Client: The target is the archaeal protein-glutamate methylesterase/protein-glutamine glutaminase.

Target sequence: MTKTVMVVDDVPDVLTSIVQILDANRYKTIKAKDGQECLEELKVEIPDVILLDIMMPGLTTQEILDNIDRDRRLAEVKIIFMTAIHLLEAEERGLLASQRVVGFIEKPFSIKRMLDAIEKNT

Starting minibinder: PSLTRKEFDREFRKLAKEFGITDFKAPDEVFLILIEVVNMREGYGSPKAKEMRRLSKIYLEFLKMQ

The two are predicted to dock like this:
């Protein structure tokens, strides 16, 4: 059964490359350049996991999580953070408190680290 | 692709070295890392980001051929 991964990142070259790598690894992908686009795409299609960058302009990460939590269609959706901030800062911001957050990958990361995190959590 | 795999490896390693990334056996080990580092240090519109974008397109074409 094909797993669907949403990728949310505001750096176009990163977003494009991750999507194409995931496509090549037999995942269905949904891309979003920011939090607003992420929430718009979630109205149309439900992924198994979201790779979510937390250093994007626009909607805060907590606002994105709150919107997802309010939508019963998204109850089973898991989140893997991928970000340049340290784990301690994410913990201080309360981002790791949610049970839907199943992984945390510090940028920069390898293709292998990304694929391993997705496989473990899908 | 506009480059052979050998030509790509040489150009990729040259760019990676400019950013201090030299300890790898194959480009796939550091591909996403180099994209992030170049964008972080130089910015999306910079000449180096454009150079990396060109190489990224070539790499991704090789990936599709596998």
């Amino acid at each position: 059964m094909t797993k669907t991964v949403m990728v949310v990142d505001d750096v176009p070259d990163v977003l494009t490359s991750i999507v194409q790598i995931l496509d090549a690894n037999r995942y269905k992908t949904i891309k979003a350049k920011d939090g607003q686009e992420c929430l718009e795409e979630l109205k149309v299609e439900i992924p198994d996991v979201i790779l979510l960058d937390i250093m994007m302009p626009g909607l805060t990460t907590q606002e994105i999580l709150d919107n997802i939590d309010r939508d019963r269609r998204l109850a089973e959706v898991k989140i893997i953070f991928m970000t340049a901030i340290h784990l301690l800062e994410a913990e201080e911001r309360g981002l790791l408190a949610s049970q839907r957050v199943v992984g945390f990958i510090e940028k920069p990361f390898s293709i292998k680290r990304m694929l391993d995190a997705i496989e473990k959590n899908t | 692709p506009s480059l052979t795999r050998k030509e790509f490896d040489r150009e990729f390693r040259k760019l990676a070295k400019e950013f201090g990334i030299t300890d790898f056996k194959a480009p796939d080990e550091v591909f996403l890392i180099l994209i992030e580092v170049v964008n972080m240090r130089e910015g999306y519109g910079s000449p180096k980001a454009k150079e990396m974008r060109r190489l990224s397109k070539i790499y991704l074409e090789f990936l599709k051929m596998q």

Consultant: Every structure and binding effect here is a computational prediction rather than a laboratory measurement.

Client: What is the predicted effect of the binder substitution F31->V?

Consultant: Decline. F31, on helix 2, rests against the target's I21 and I111. With valine there is no reliable bound model, perhaps because it is too small to cover that hydrophobic patch. The starting design remains the template, the best so far, on which the next candidate is built.

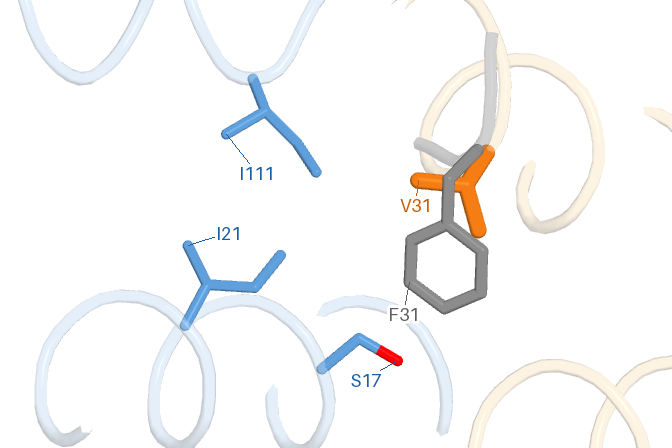
F31->V near target S17, I21 and I111, with the old side chain gray, the new one orange and target residues blue. The close-ups each come from a single predicted structure, whose polar contacts are dashed; some don't hold up in repeat predictions, and the text doesn't count them.

Client: Is Y59->V predicted to bind less well than the template?

Consultant: Yes, far less well. Y59, on helix 3, also meets target I111, and the valine candidate cannot be placed with confidence. A short branch probably cannot match the ring's reach.

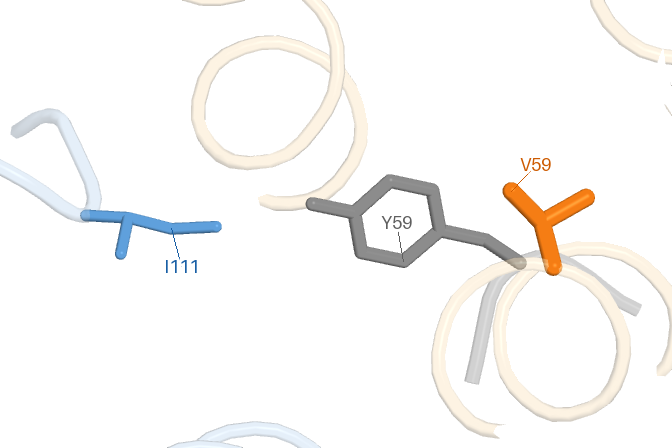
Y59->V, overlaid on the template's pose, beside target I111.

Client: Should I prioritize I35->H when choosing binders to make?

Consultant: Yes; predicted binding rises sharply. Histidine keeps this helix 2 position's contacts with target D13 and V14 and adds a hydrogen bond to S17, which isoleucine's side chain cannot form. Binder D28 also gains hydrogen bonds to the backbone of target I111. These gains seem to outweigh some lost packing by binder L32 and I33. This becomes the template.

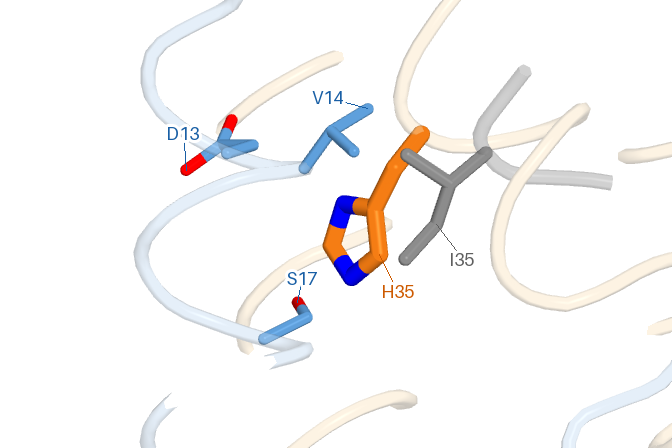
I35->H with target D13, V14 and S17.

Client: I only have budget for improvements. Does N39->S + Y44->P qualify?

Consultant: It doesn't; expected binding goes down. Binder N39 touches target V11 and hydrogen-bonds to D13, whereas serine only grazes them. In the loop, proline gives up tyrosine's contacts with target P12 and D13. Binder H35 also loses its bond to target S17. Either substitution could be responsible.

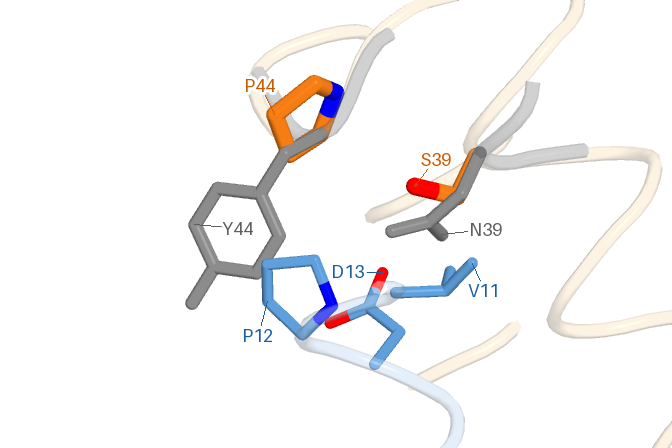
N39->S + Y44->P with target V11, P12 and D13.

Client: Evaluate H35->D + N39->D: better, worse or equivalent?

Consultant: About equivalent, as modelled. Binder D35 still hydrogen-bonds to target S17, and binder D39 to the backbone of target D13. D39 brings like charges together, but new hydrogen bonds from binder R53 to target D13 and S17 may compensate. The template stays.

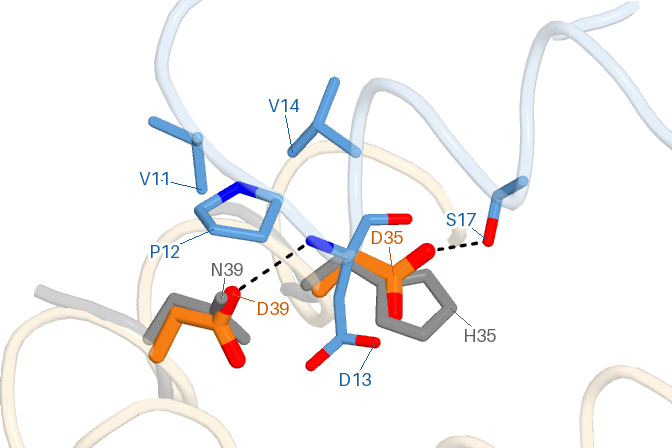
H35->D + N39->D with target V11, P12, D13, V14 and S17.

Client: Sum up the computed effect of I33->Y.

Consultant: Improvement, and a large one. Both side chains lie against target P108 from helix 2, and binder N39 loses its bond to the backbone of target D13, so the contacts don't explain the gain. Aromatic rings often stack well on proline, which may matter here. Y33 joins the template.

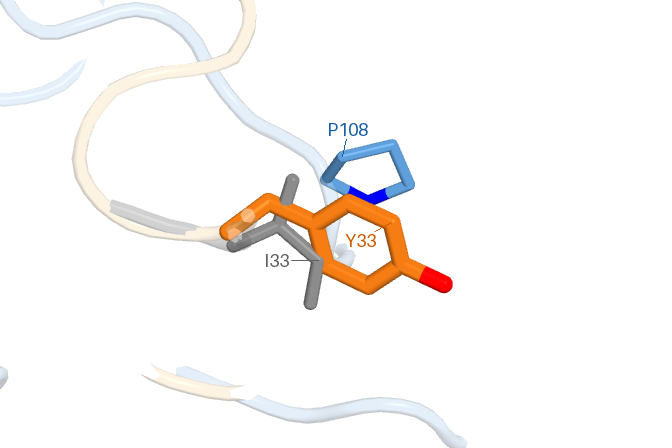
I33->Y beside target P108.

Client: Does E29->H weaken predicted binding?

Consultant: Yes, it does. Either residue, on helix 2, only skims target F109 and S110. Binder N39 and K64 even gain contacts, so the cause of the decline is unclear.

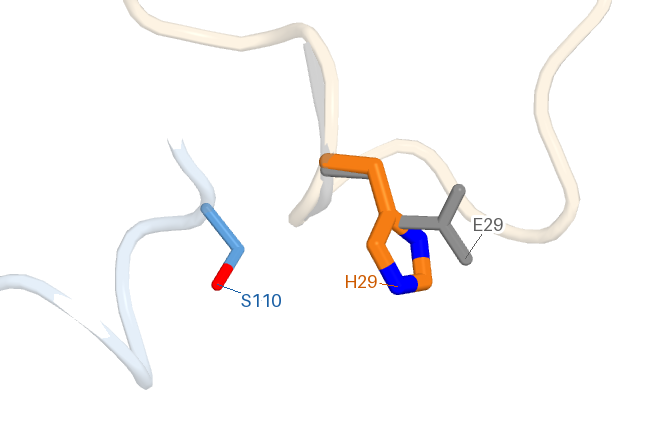
E29->H beside target S110.

Client: Does L63->I deserve priority?

Consultant: Not particularly; modelled binding is essentially unchanged. On helix 3, leucine brushes target I21, and isoleucine brushes I21 and A24, apparently too lightly to matter. The template keeps leucine.

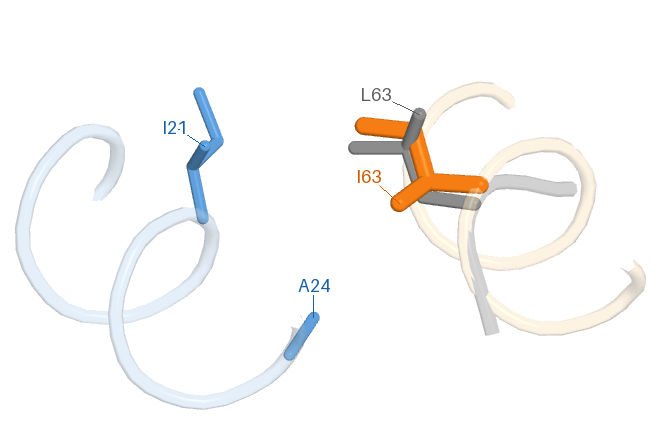
L63->I with target I21 and A24.

Client: Does V38->I + N39->Q earn a place in my budget?

Consultant: It doesn't; predicted binding is about flat. Neither residue at binder position 38 has a lasting target contact. Glutamine at 39 keeps target V11 and trades D13, hydrogen bond included, for P12, suggesting that this bond is replaceable.

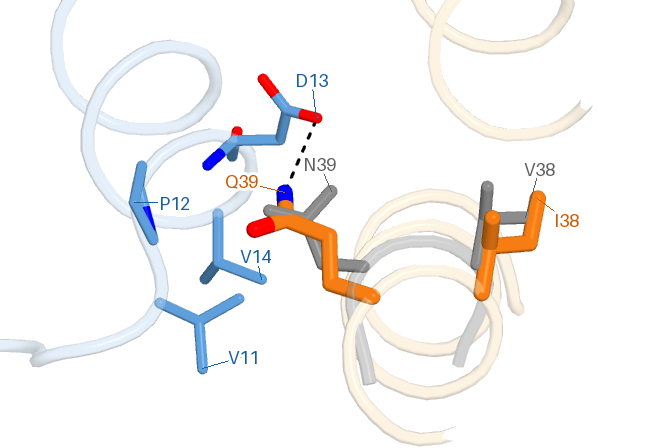
V38->I + N39->Q with target V11, P12, D13 and V14.

Client: Is Y33->I + N39->F better, worse or equivalent?

Consultant: Far worse, by prediction. Binder I33 touches more of the target's P108 to S110 loop than tyrosine does, but F39 loses target V11 and the hydrogen bond to D13, and binder D28 lets go of target I111. Undoing the favorable tyrosine may explain much of the drop, so phenylalanine's share is uncertain.

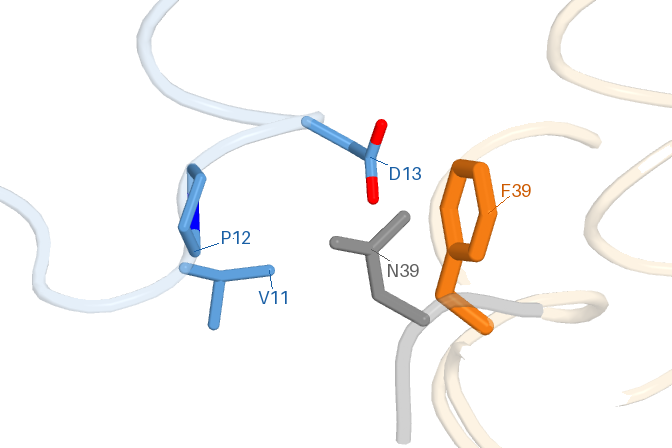
N39->F with target V11, P12 and D13.

Client: Briefly, what should I expect from N39->E + Y44->R?

Consultant: A steep predicted decline. Binder R44 keeps the contact with target P12 and forms a salt bridge to D13, while binder E39 puts a negative charge beside that same aspartate. Charge alone is a doubtful explanation, since the D39 candidate holds level. Glutamate's extra length or the missing tyrosine ring may contribute.

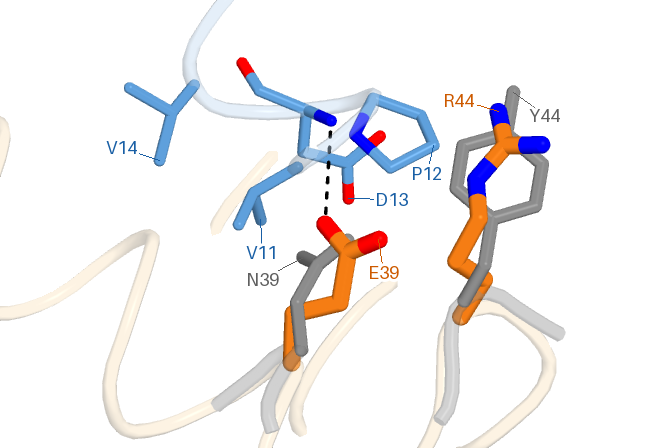
N39->E + Y44->R with target V11, P12, D13 and V14.

Client: Is D28->M expected to bind less well than the template?

Consultant: Yes, by a wide margin. D28, on helix 2, hydrogen-bonds to the backbone of target I111 and K112, where a helix begins. Aspartate suits the exposed amide groups at such a spot. Methionine cannot cap them in the same way, which may be why no dependable complex emerges.

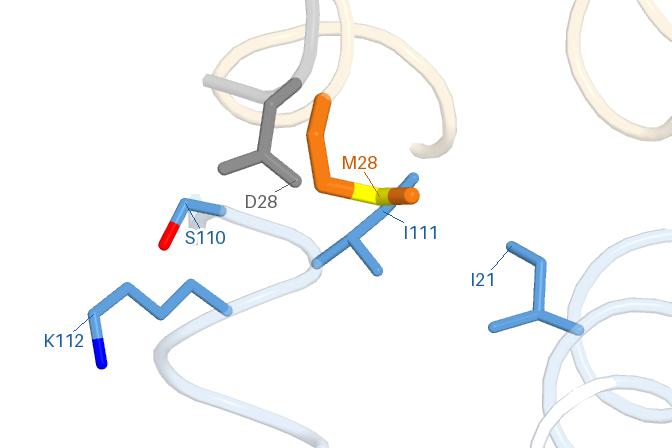
D28->M, overlaid on the template's pose, with target I21, S110, I111 and K112.

Client: Should L60->S move up my list?

Consultant: No, move it down; computed binding falls. L60, on helix 3, leans on target Q20, which serine hardly reaches. Binder L63 gains packing on target I21 and A24, but binder H35 loses its bond to target S17. The position appears to need nonpolar bulk.

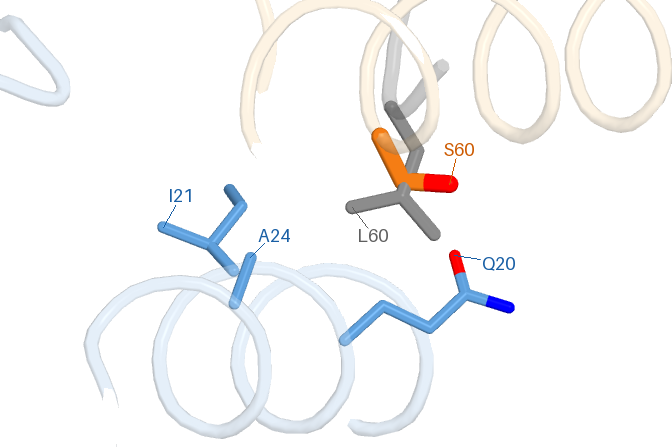
L60->S with target Q20, I21 and A24.

Client: Does L60->I + L63->I qualify for funding?

Consultant: It qualifies; predicted binding goes up. Binder I60 keeps target Q20 and adds I21, against which binder I63 now also settles. Binder S56 gains a hydrogen bond to target S17. Since L63->I alone is neutral, the gain probably comes from I60 or from the pairing. Both enter the template.

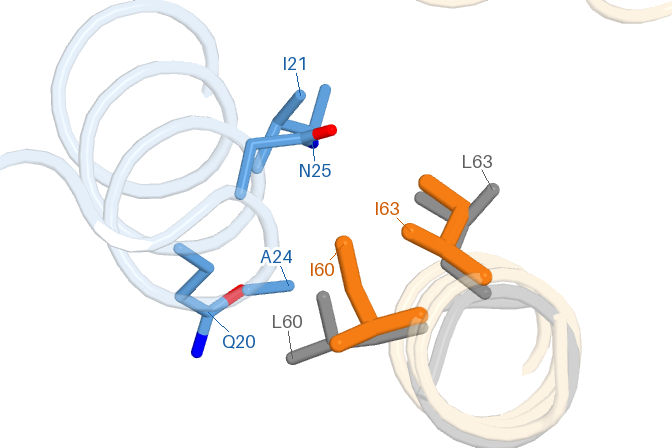
L60->I + L63->I with target Q20, I21, A24 and N25.

Client: How does F31->Q + E36->A rate against the template?

Consultant: A far worse binder, as predicted. Binder F31 covers target I111, and binder E36 forms a salt bridge with target K107. The candidate removes both the ring and the charge and has no trustworthy bound arrangement. Their effects cannot be separated.

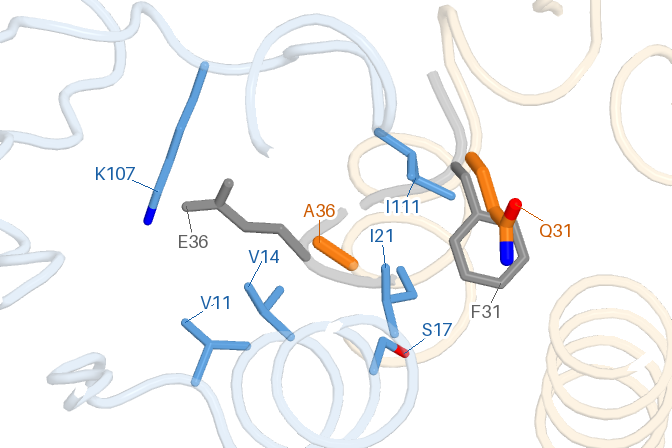
F31->Q + E36->A with target residues including I21, K107 and I111.

Client: Give me a short verdict on D28->E + N39->Y.

Consultant: A large predicted decline. In the template, D28 bonds to the target backbone at I111 and K112, and N39 fits against target V11 and D13. Both replacements may be too large for those sites, but the modelled placement is too uncertain to tell.

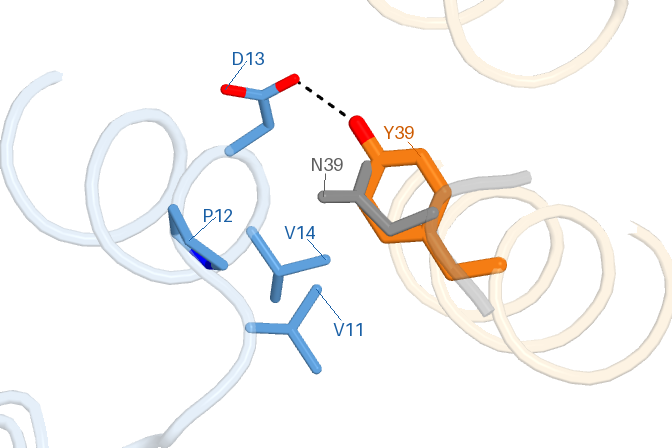
N39->Y with target V11, P12, D13 and V14.

Client: Does I60->Q bind less well in the predictions?

Consultant: Yes, much less well. Glutamine hydrogen-bonds to target Q20 but loses I21, while binder Y59 and I63 lose their packing on target I111 and I21, respectively. The polar bond seems a poor exchange for that hydrophobic contact.

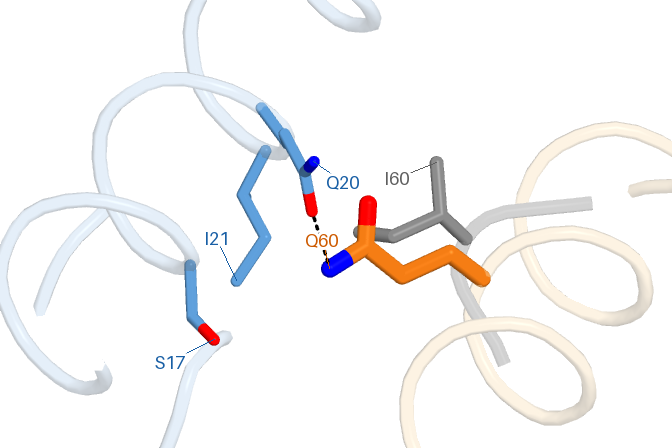
I60->Q with target S17, Q20 and I21.

Client: Which design ranks best overall?

Consultant: The one carrying I33->Y + I35->H + L60->I + L63->I, which has a confidently modelled interface and is predicted to bind far better than the start.

Its sequence: PSLTRKEFDREFRKLAKEFGITDFKAPDEVFLYLHEVVNMREGYGSPKAKEMRRLSKIYIEFIKMQ

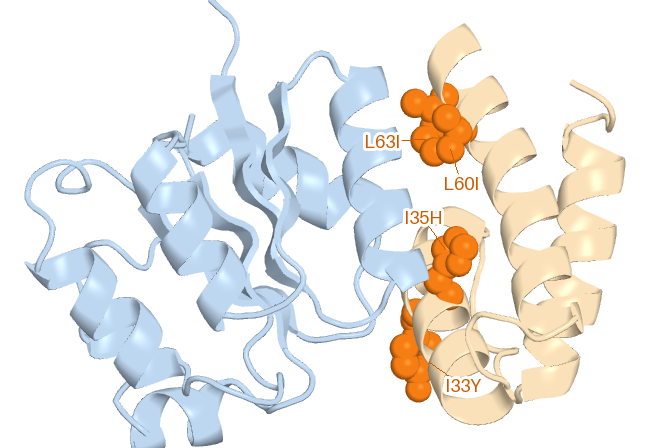
The final complex, with the target pale blue, the binder pale orange and side chains that differ from the start as orange spheres.

Client: What does this target want from a binder?

Consultant: The predictions favor hydrophobic cover for target I21 and I111, with aromatic rings at binder positions 31 and 59 and isoleucines at 60 and 63. Binder L32, never varied, packs alongside them. Against target P108, tyrosine is preferred to isoleucine at position 33.

They also favor well-placed polar groups: a short aspartate at 28 for the backbone of target I111 and K112, and a hydrogen-bonding residue such as histidine at 35 for target S17. Binder N39 and Y44 line the target's V11 to D13 stretch, with aspartate or glutamine tolerated at 39 in the pairs tried. Binder E36 and R53 supply salt bridges to target K107 and D13, though neither is tested alone.

On these predictions, avoid shrinking the rings at 31 and 59, lengthening residue 28, putting histidine at 29 or making 60 polar, and be wary of aromatics at 39 or of replacing N39 and Y44 together.